The target was the BRCT domain of DNA ligase from Anaeromyxobacter dehalogenans: EARGPFAGKTVVLTGGLSAMSRDDAKAEVERRGGKVSGSVSRKTDLVVAGEEAGSKLEKARSLGVRVVGEEEFVRLLKE

The starting binder was an antibody Fv: VH: EVQLVESGGNLVQPGGSLRLSCEVSGFTISGYGMSWVRQAPGQGLEWLSIISLSGSINYAESVKDRFTISRPDSKNTLYLQMNSLRAEDTGTYFCARGGPIYLFGMDVWGQGTTVTVSS VL: DIQMTQSPSSLSASVGDRVTITCQASQDVLLLLNWYQQKPGKAPKLLIYGADSLQTGVSSKFSGSGSGTHFTLTISSLQPEDIATYYCQQYYKRIISFGGGTKVEIK

Backbone model:
């Protein structure tokens, strides 16, 4: 059922999104078979960093976790 | 088959109230973003309100103090409560479902219900 | 909030013509721009979503392009069944707005 870039993936959302609320972003990720986590770990597949992203972005960089901005996130939601 | 059916449109006097219903079939309403959109006679489309997948509610500025969208959990029905109606609220009112990627448009529409506000 | 300006407001073209309609947003809306067709007396029908993706069941004669503030809808070969008013619509910052519409006729 779930296919695409979020299927089976653990995603962290951080910072402010302009296009949609974080709750809506979470719902869209989950509808596509992903899981939204509150914290970044080595098991995190993707961090979506909005405006003024904080310590979660820094942790993603230190762990080598993929980071995308909001426009790329919207493109992934479309896939 | 996915279907949306609006009802409750009527002739009302200015200052009056009306409640529109949108009964859905073929899907569970709480799994989608749902909107109300209206169209005055001979005019373009005007979005009024949305209840999003996560349950967040937003209104167009022109109606936010007078209209209330709701989606009771026990029913597969979207509602629009309209208070303090004005002549400029006259038009056809559509309910619409967000698509599979609900942020990217309204993929299913009802046929609309007509509201006339006239003394 | 975001103003959507459609051009032209109306047009008349011959059967078989390529038709292009434009939509401009007053600010950057990323890819969150959709196109609808509305025939007289009917509900709108979604044609293109996310600027350039064709909705399931819609003819490939329709195509969309653009991002940010400038978007186009193209009808590759106009036919009588394409007589309608076409609307762009954005969803950005949790607000929805429609363009003013483009009425397409056959001369």

The site combined a loop, Leu17 to Ser21, with two helical patches. One ran from acidic Asp23 and Asp24 to basic Arg31 and Arg32, while the other set hydrophobic Val74 among charged Glu70, Glu71, Arg75 and Lys78.

Binder residues are labelled VH or VL, and unlabelled residues belong to the target. Numbering is sequential along each chain. All structures and binding effects here were computed rather than measured, so they may be mistaken.

With VH Y102L and VL G50L in place, the first variant was predicted to underperform the starting design. VH Tyr102 had hydrogen-bonded to Asp24, whereas leucine, lacking a hydroxyl, found no steady partner. VL Leu50 lay against Val74 and Lys78 but lost glycine's backbone hydrogen bond to Lys78, and VH Phe104 and VL Leu31 slipped off Val74. Either change could have been responsible.

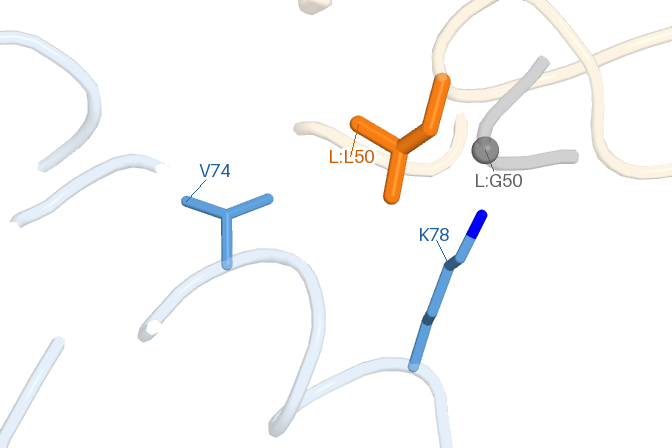
VL G50L beside Val74 and Lys78, with the old residue in gray, the new one in orange and the target's residues in blue. Each close-up shows one of several predicted models, with close polar atoms joined by dashes; the discussion ignores those that don't recur across predictions.

When VL G50S and VL K93I were applied, predicted binding weakened. VL Ser50 kept the backbone bond to Lys78. VL Ile93 kept its backbone pairing with Ser18 but no longer rested against that residue as lysine had. Elsewhere, VH Tyr102 lost its bond to Asp24, so preserving the local backbone bonds did not preserve the whole interface.

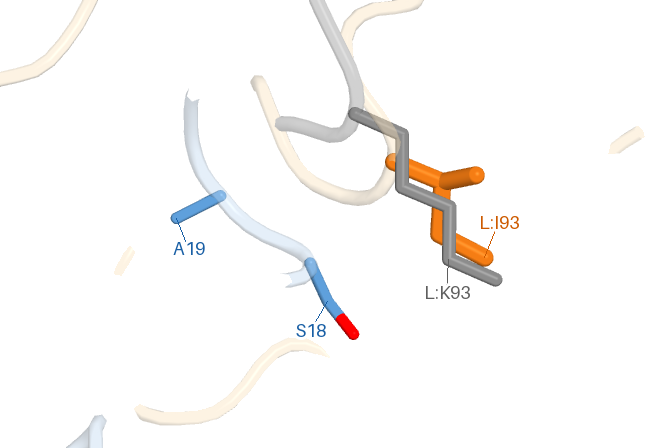
VL K93I next to Ser18 and Ala19.

Modelled binding after VH L53R and VL L31M remained comparable to the running best, still the starting design. VH Leu53 had leaned on Ala27 and Arg31, and arginine instead brought a positive charge close to Arg31. VL Met31 kept leucine's contacts with Val74 and Arg75 and also reached Glu71. Repulsion and extra packing may have cancelled out, and neither change was kept.

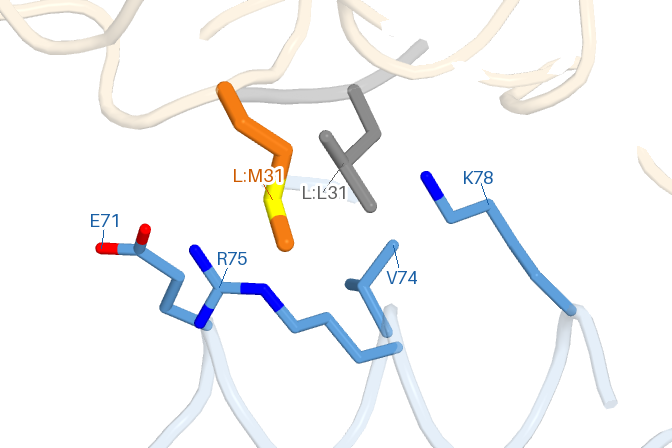
VL L31M facing Glu71, Val74, Arg75 and Lys78.

VH Y32F with VH Y102N was binding-neutral in the prediction. VH position 32 only grazed Arg31 with either ring, while VH Asn102 gave up tyrosine's hydrogen bond and packing with Asp24. This suggests that VH Tyr102 was dispensable, and that the first variant may have suffered more from its VL change. The starting design stayed.

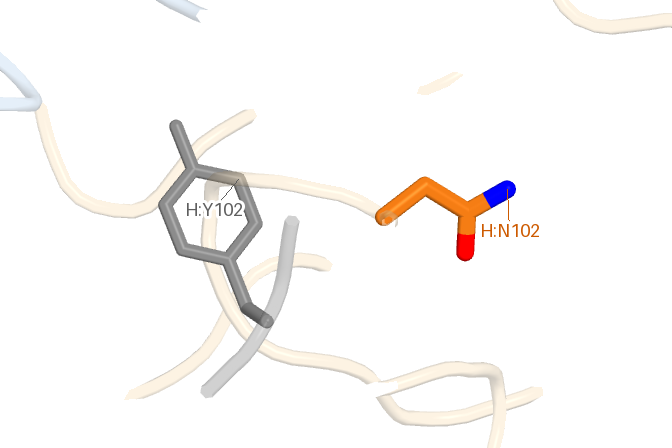
VH Y102N, with the old binder laid onto the new pose and no target residue near enough to draw.

With VH P100K and VL L31I in place, the binder was predicted to outbind the running best. VH Lys100 retained proline's backbone bond to Arg31 and added hydrogen bonds to the backbone of Lys78 and Glu79, a reach that suits a long side chain tipped with an amine. VL Ile31 held on to Val74 and Arg75 and also met Lys78. Either could have helped, and both were carried forward.

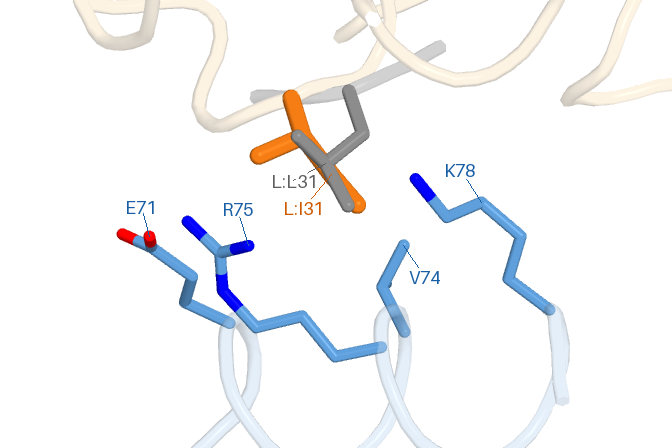
VL L31I among Glu71, Val74, Arg75 and Lys78.

When VH L103Q and VH G105A were added, computed binding strengthened. VH Leu103 had sat against Ala19 and Met20, whereas glutamine hydrogen-bonded to Glu28, a natural partner for its neutral amide. VH Phe104 now met Met20 and VH Ile101 gained a backbone bond to Arg32, although VH Tyr102 lost its bond to Asp24. VH position 105 had no steady contact before or after, so any effect there was probably indirect. This variant became the running best.

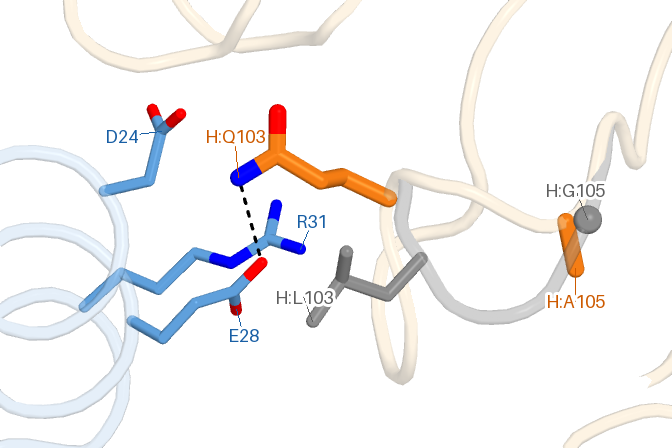
VH L103Q and VH G105A with Asp24, Glu28 and Arg31, the old binder laid onto the new pose.

VH S54K with VL D52Q was a large loss for predicted binding. VH Ser54 had nestled against Asp23 and Asp24, hydrogen-bonding to the latter, and VL Asp52 had formed salt bridges with Arg75 and Lys78. The variant could not be placed reliably on the target, so its contacts are unknown. Lysine may have fitted poorly despite its complementary charge, and neutral glutamine cannot form salt bridges.

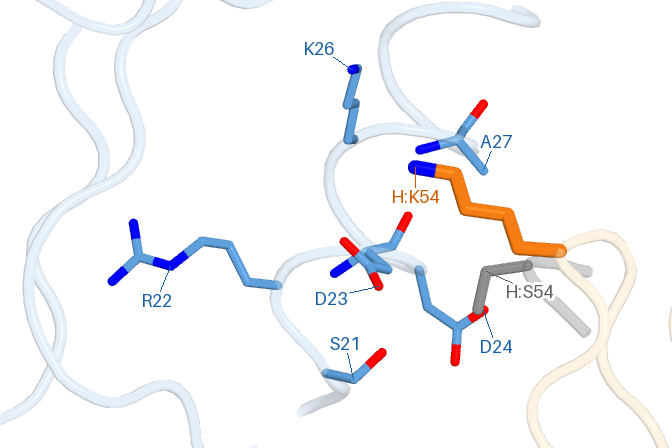
VH S54K near Ser21, Asp23, Asp24 and Ala27, with the variant laid onto the earlier design's pose.

Predicted binding after VL Y49T and VL R94K deteriorated sharply. The framework residue VL Tyr49 had lain against Lys78, and VL Arg94 against Ser21. Again, no trustworthy arrangement of the complex emerged. Threonine lacks tyrosine's broad ring, and lysine keeps arginine's charge without its flat, hydrogen-bonding guanidinium group, so either could have mattered.

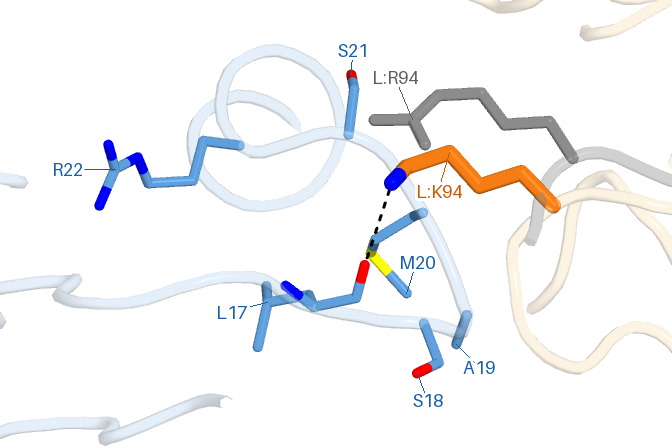
VL R94K beside the stretch from Leu17 to Arg22.

VL V29I with VL Y92F was a gain for predicted binding. VL Tyr92 had been touching Ser18, and the less polar phenylalanine covered Ala19 as well. VL Arg94 also picked up a hydrogen bond to the Leu17 backbone. Neither residue at VL position 29 made steady contact with the target, though isoleucine might have adjusted its own loop. Both changes joined the running best.

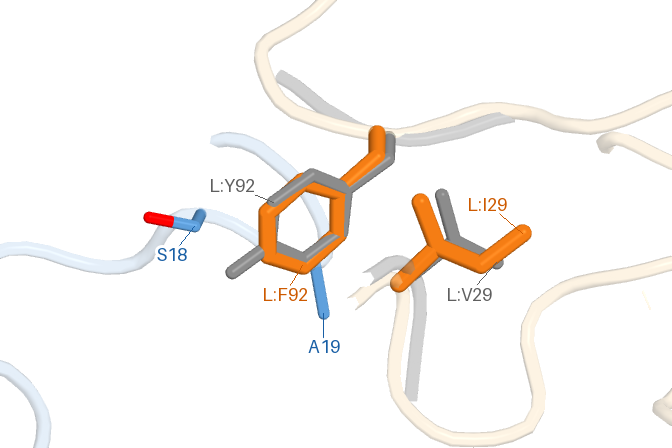
VL Y92F and VL V29I, shown with Ser18 and Ala19.

With VH S54T and VH Q103E in place, the binder was predicted to fall far short of the running best. VH Thr54 reproduced serine's contacts with Asp23 and Asp24. VH Glu103, however, lost glutamine's bond to Glu28 and put a negative charge against Asp24. Repulsion in this acidic patch is the likelier explanation, although the two changes were not separated.

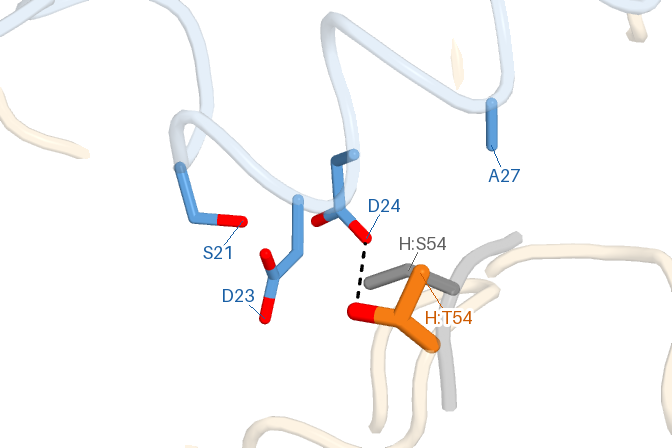
VH S54T near Ser21, Asp23, Asp24 and Ala27.

When VL L32F and VL R94G were applied, the modelled hold on the target weakened. VL Phe32 kept leucine's contacts with Ala19 and Val74 and added Met20. VL Gly94 gave up arginine's bond to Leu17 and its contact with Ser21, and neighbouring VL Lys93 lost its backbone pairing with Ser18. A looser grip on the target's loop may have outweighed the added packing.

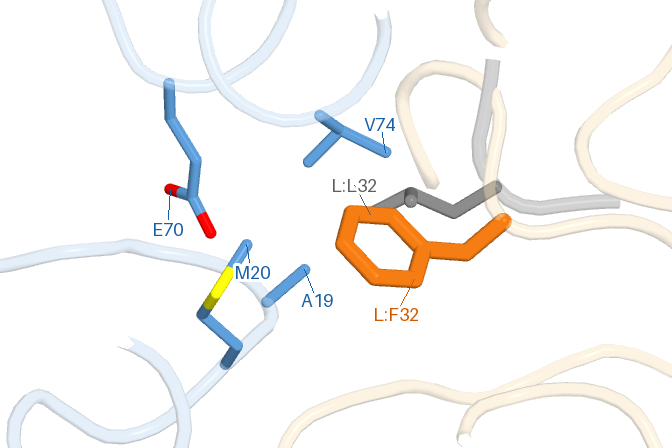
VL L32F among Ala19, Met20, Glu70 and Val74.

Computed binding after VH S52V and VH I101L deteriorated greatly. VH Ser52 had hydrogen-bonded to Asp24, which valine's side chain cannot do. VH Leu101 only skimmed the target, losing isoleucine's backbone bond to Arg32 and its contact with Lys78. VH Leu53 also came away from Ala27 and Arg31, suggesting that the disturbance spread beyond the changed residues.

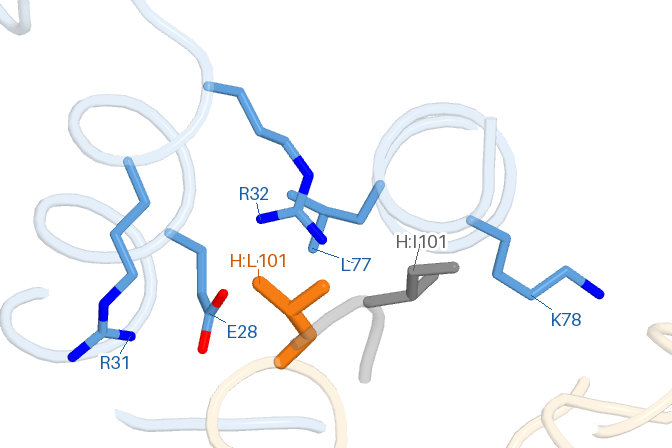
VH I101L with Glu28, Arg31, Arg32, Leu77 and Lys78.

VH S56A with VH G99D was a heavy loss for predicted binding. VH Ser56 had merely brushed Ser21 and Asp24, and alanine made no lasting contact. VH Asp99 lost glycine's backbone bond to Arg31 and formed no salt bridge in return. The loop may have needed glycine's small size or flexibility to present its backbone to the target.

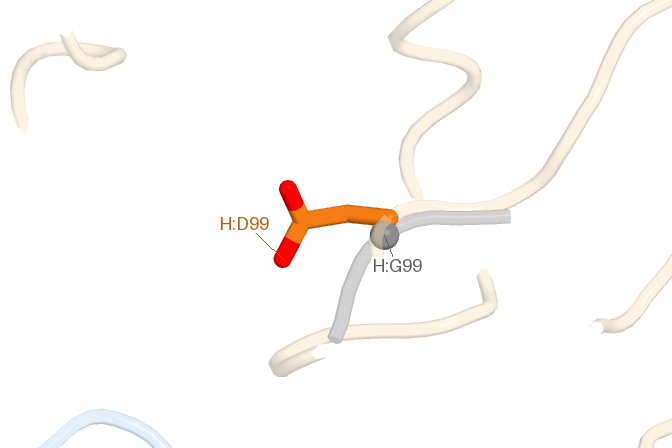
VH G99D, with no target residue close enough to be drawn.

With VL L30F and VL F92W in place, the binder was predicted to trail the running best by a wide margin. Both larger side chains kept their predecessors' contacts, and VL Phe30 added Ala19 to Glu70 and Glu71. Elsewhere, VL Asp52 lost its salt bridge to Arg75 and VH Ser54 its backbone bond to Asp24. The extra bulk may have shifted the binder, since the local contacts do not explain the drop.

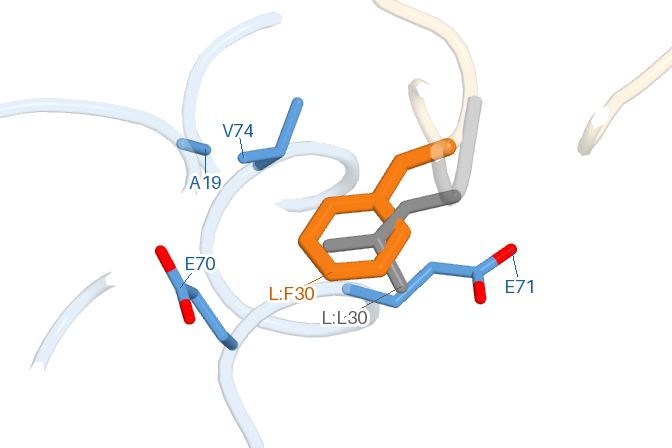
VL L30F beside Ala19, Glu70, Glu71 and Val74.

When VL I31V and VL Y91L were applied, predicted binding weakened drastically. VL Val31 touched Glu71, Val74 and Arg75, just as isoleucine had. VL Leu91 lost tyrosine's contact with Met20, and the bond from VL Arg94 to Leu17 disappeared too. Aromatic rings sit well against methionine, which makes the missing ring a plausible cause, though the smaller valine may have contributed.

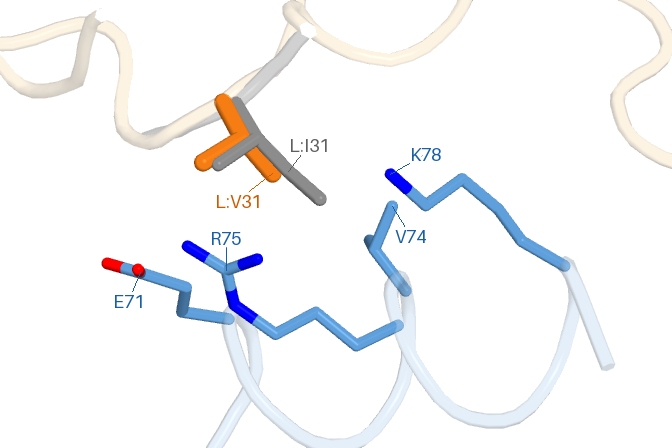
VL I31V facing Glu71, Val74, Arg75 and Lys78.

Modelled binding after VH S54A and VL R94I deteriorated steeply. VH Ala54 retained serine's packing and backbone bond but had no hydroxyl to offer Asp24. VL Ile94 lost arginine's bond to Leu17 and scarcely reached Ser21. Each change removed a side-chain hydrogen bond, so the cost may have been shared.

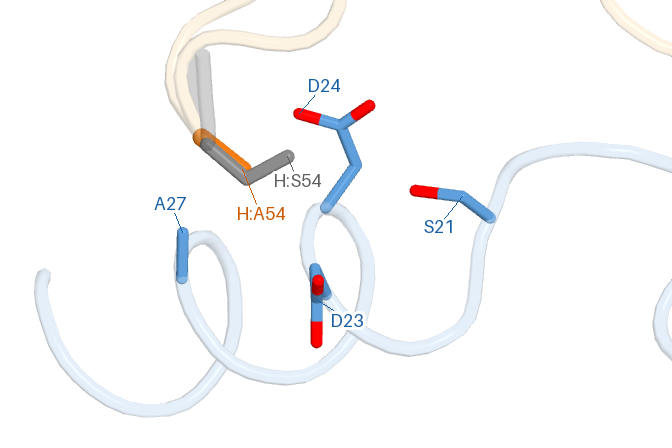
VH S54A near Ser21, Asp23, Asp24 and Ala27.

The best design overall carried VH P100K, L103Q and G105A together with VL V29I, L31I and Y92F. It was predicted to bind far better than the start, with a confidently modelled interface.

Its sequence was: VH: EVQLVESGGNLVQPGGSLRLSCEVSGFTISGYGMSWVRQAPGQGLEWLSIISLSGSINYAESVKDRFTISRPDSKNTLYLQMNSLRAEDTGTYFCARGGKIYQFAMDVWGQGTTVTVSS VL: DIQMTQSPSSLSASVGDRVTITCQASQDILILLNWYQQKPGKAPKLLIYGADSLQTGVSSKFSGSGSGTHFTLTISSLQPEDIATYYCQQYFKRIISFGGGTKVEIK

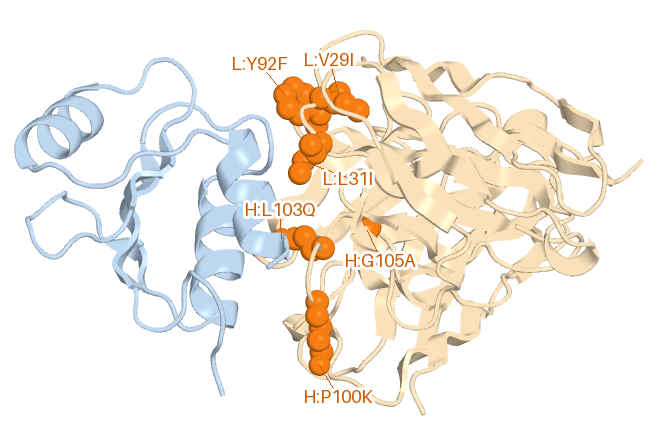
The whole final complex, with the target in pale blue, the binder in pale orange and the side chains that differ from the start as orange spheres.

Against this target's acidic patch, the predictions favor neutral hydrogen-bond donors: small serines at VH 52 and 54 for Asp24, and glutamine at VH 103 for Glu28. Arg31 and Arg32 were held by the backbone of VH Gly99, Lys100 and Ile101, so loop shape probably matters there. On the other helical patch, they favor aliphatic side chains at VL 30 to 32 around Glu71 and Val74, with VL Asp52 pairing with Arg75 and Lys78, and VL Tyr49 and Gly50 beside Lys78. Along the target's loop, they favor aromatic rings at VH 104, VL 91 and VL 92, backbone pairing from VL Lys93, and arginine at VL 94.

The predictions argue against acidic residues at VH 99 or 103, replacing the serines that face Asp24, neutralizing VL Asp52, swapping out VL Arg94, and adding bulk at VL 30, 50 or 92. Because the changes came in pairs, each of these preferences is an inference. Throughout, extra packing was no guarantee of better predicted binding when hydrogen bonds or salt bridges were lost along the way.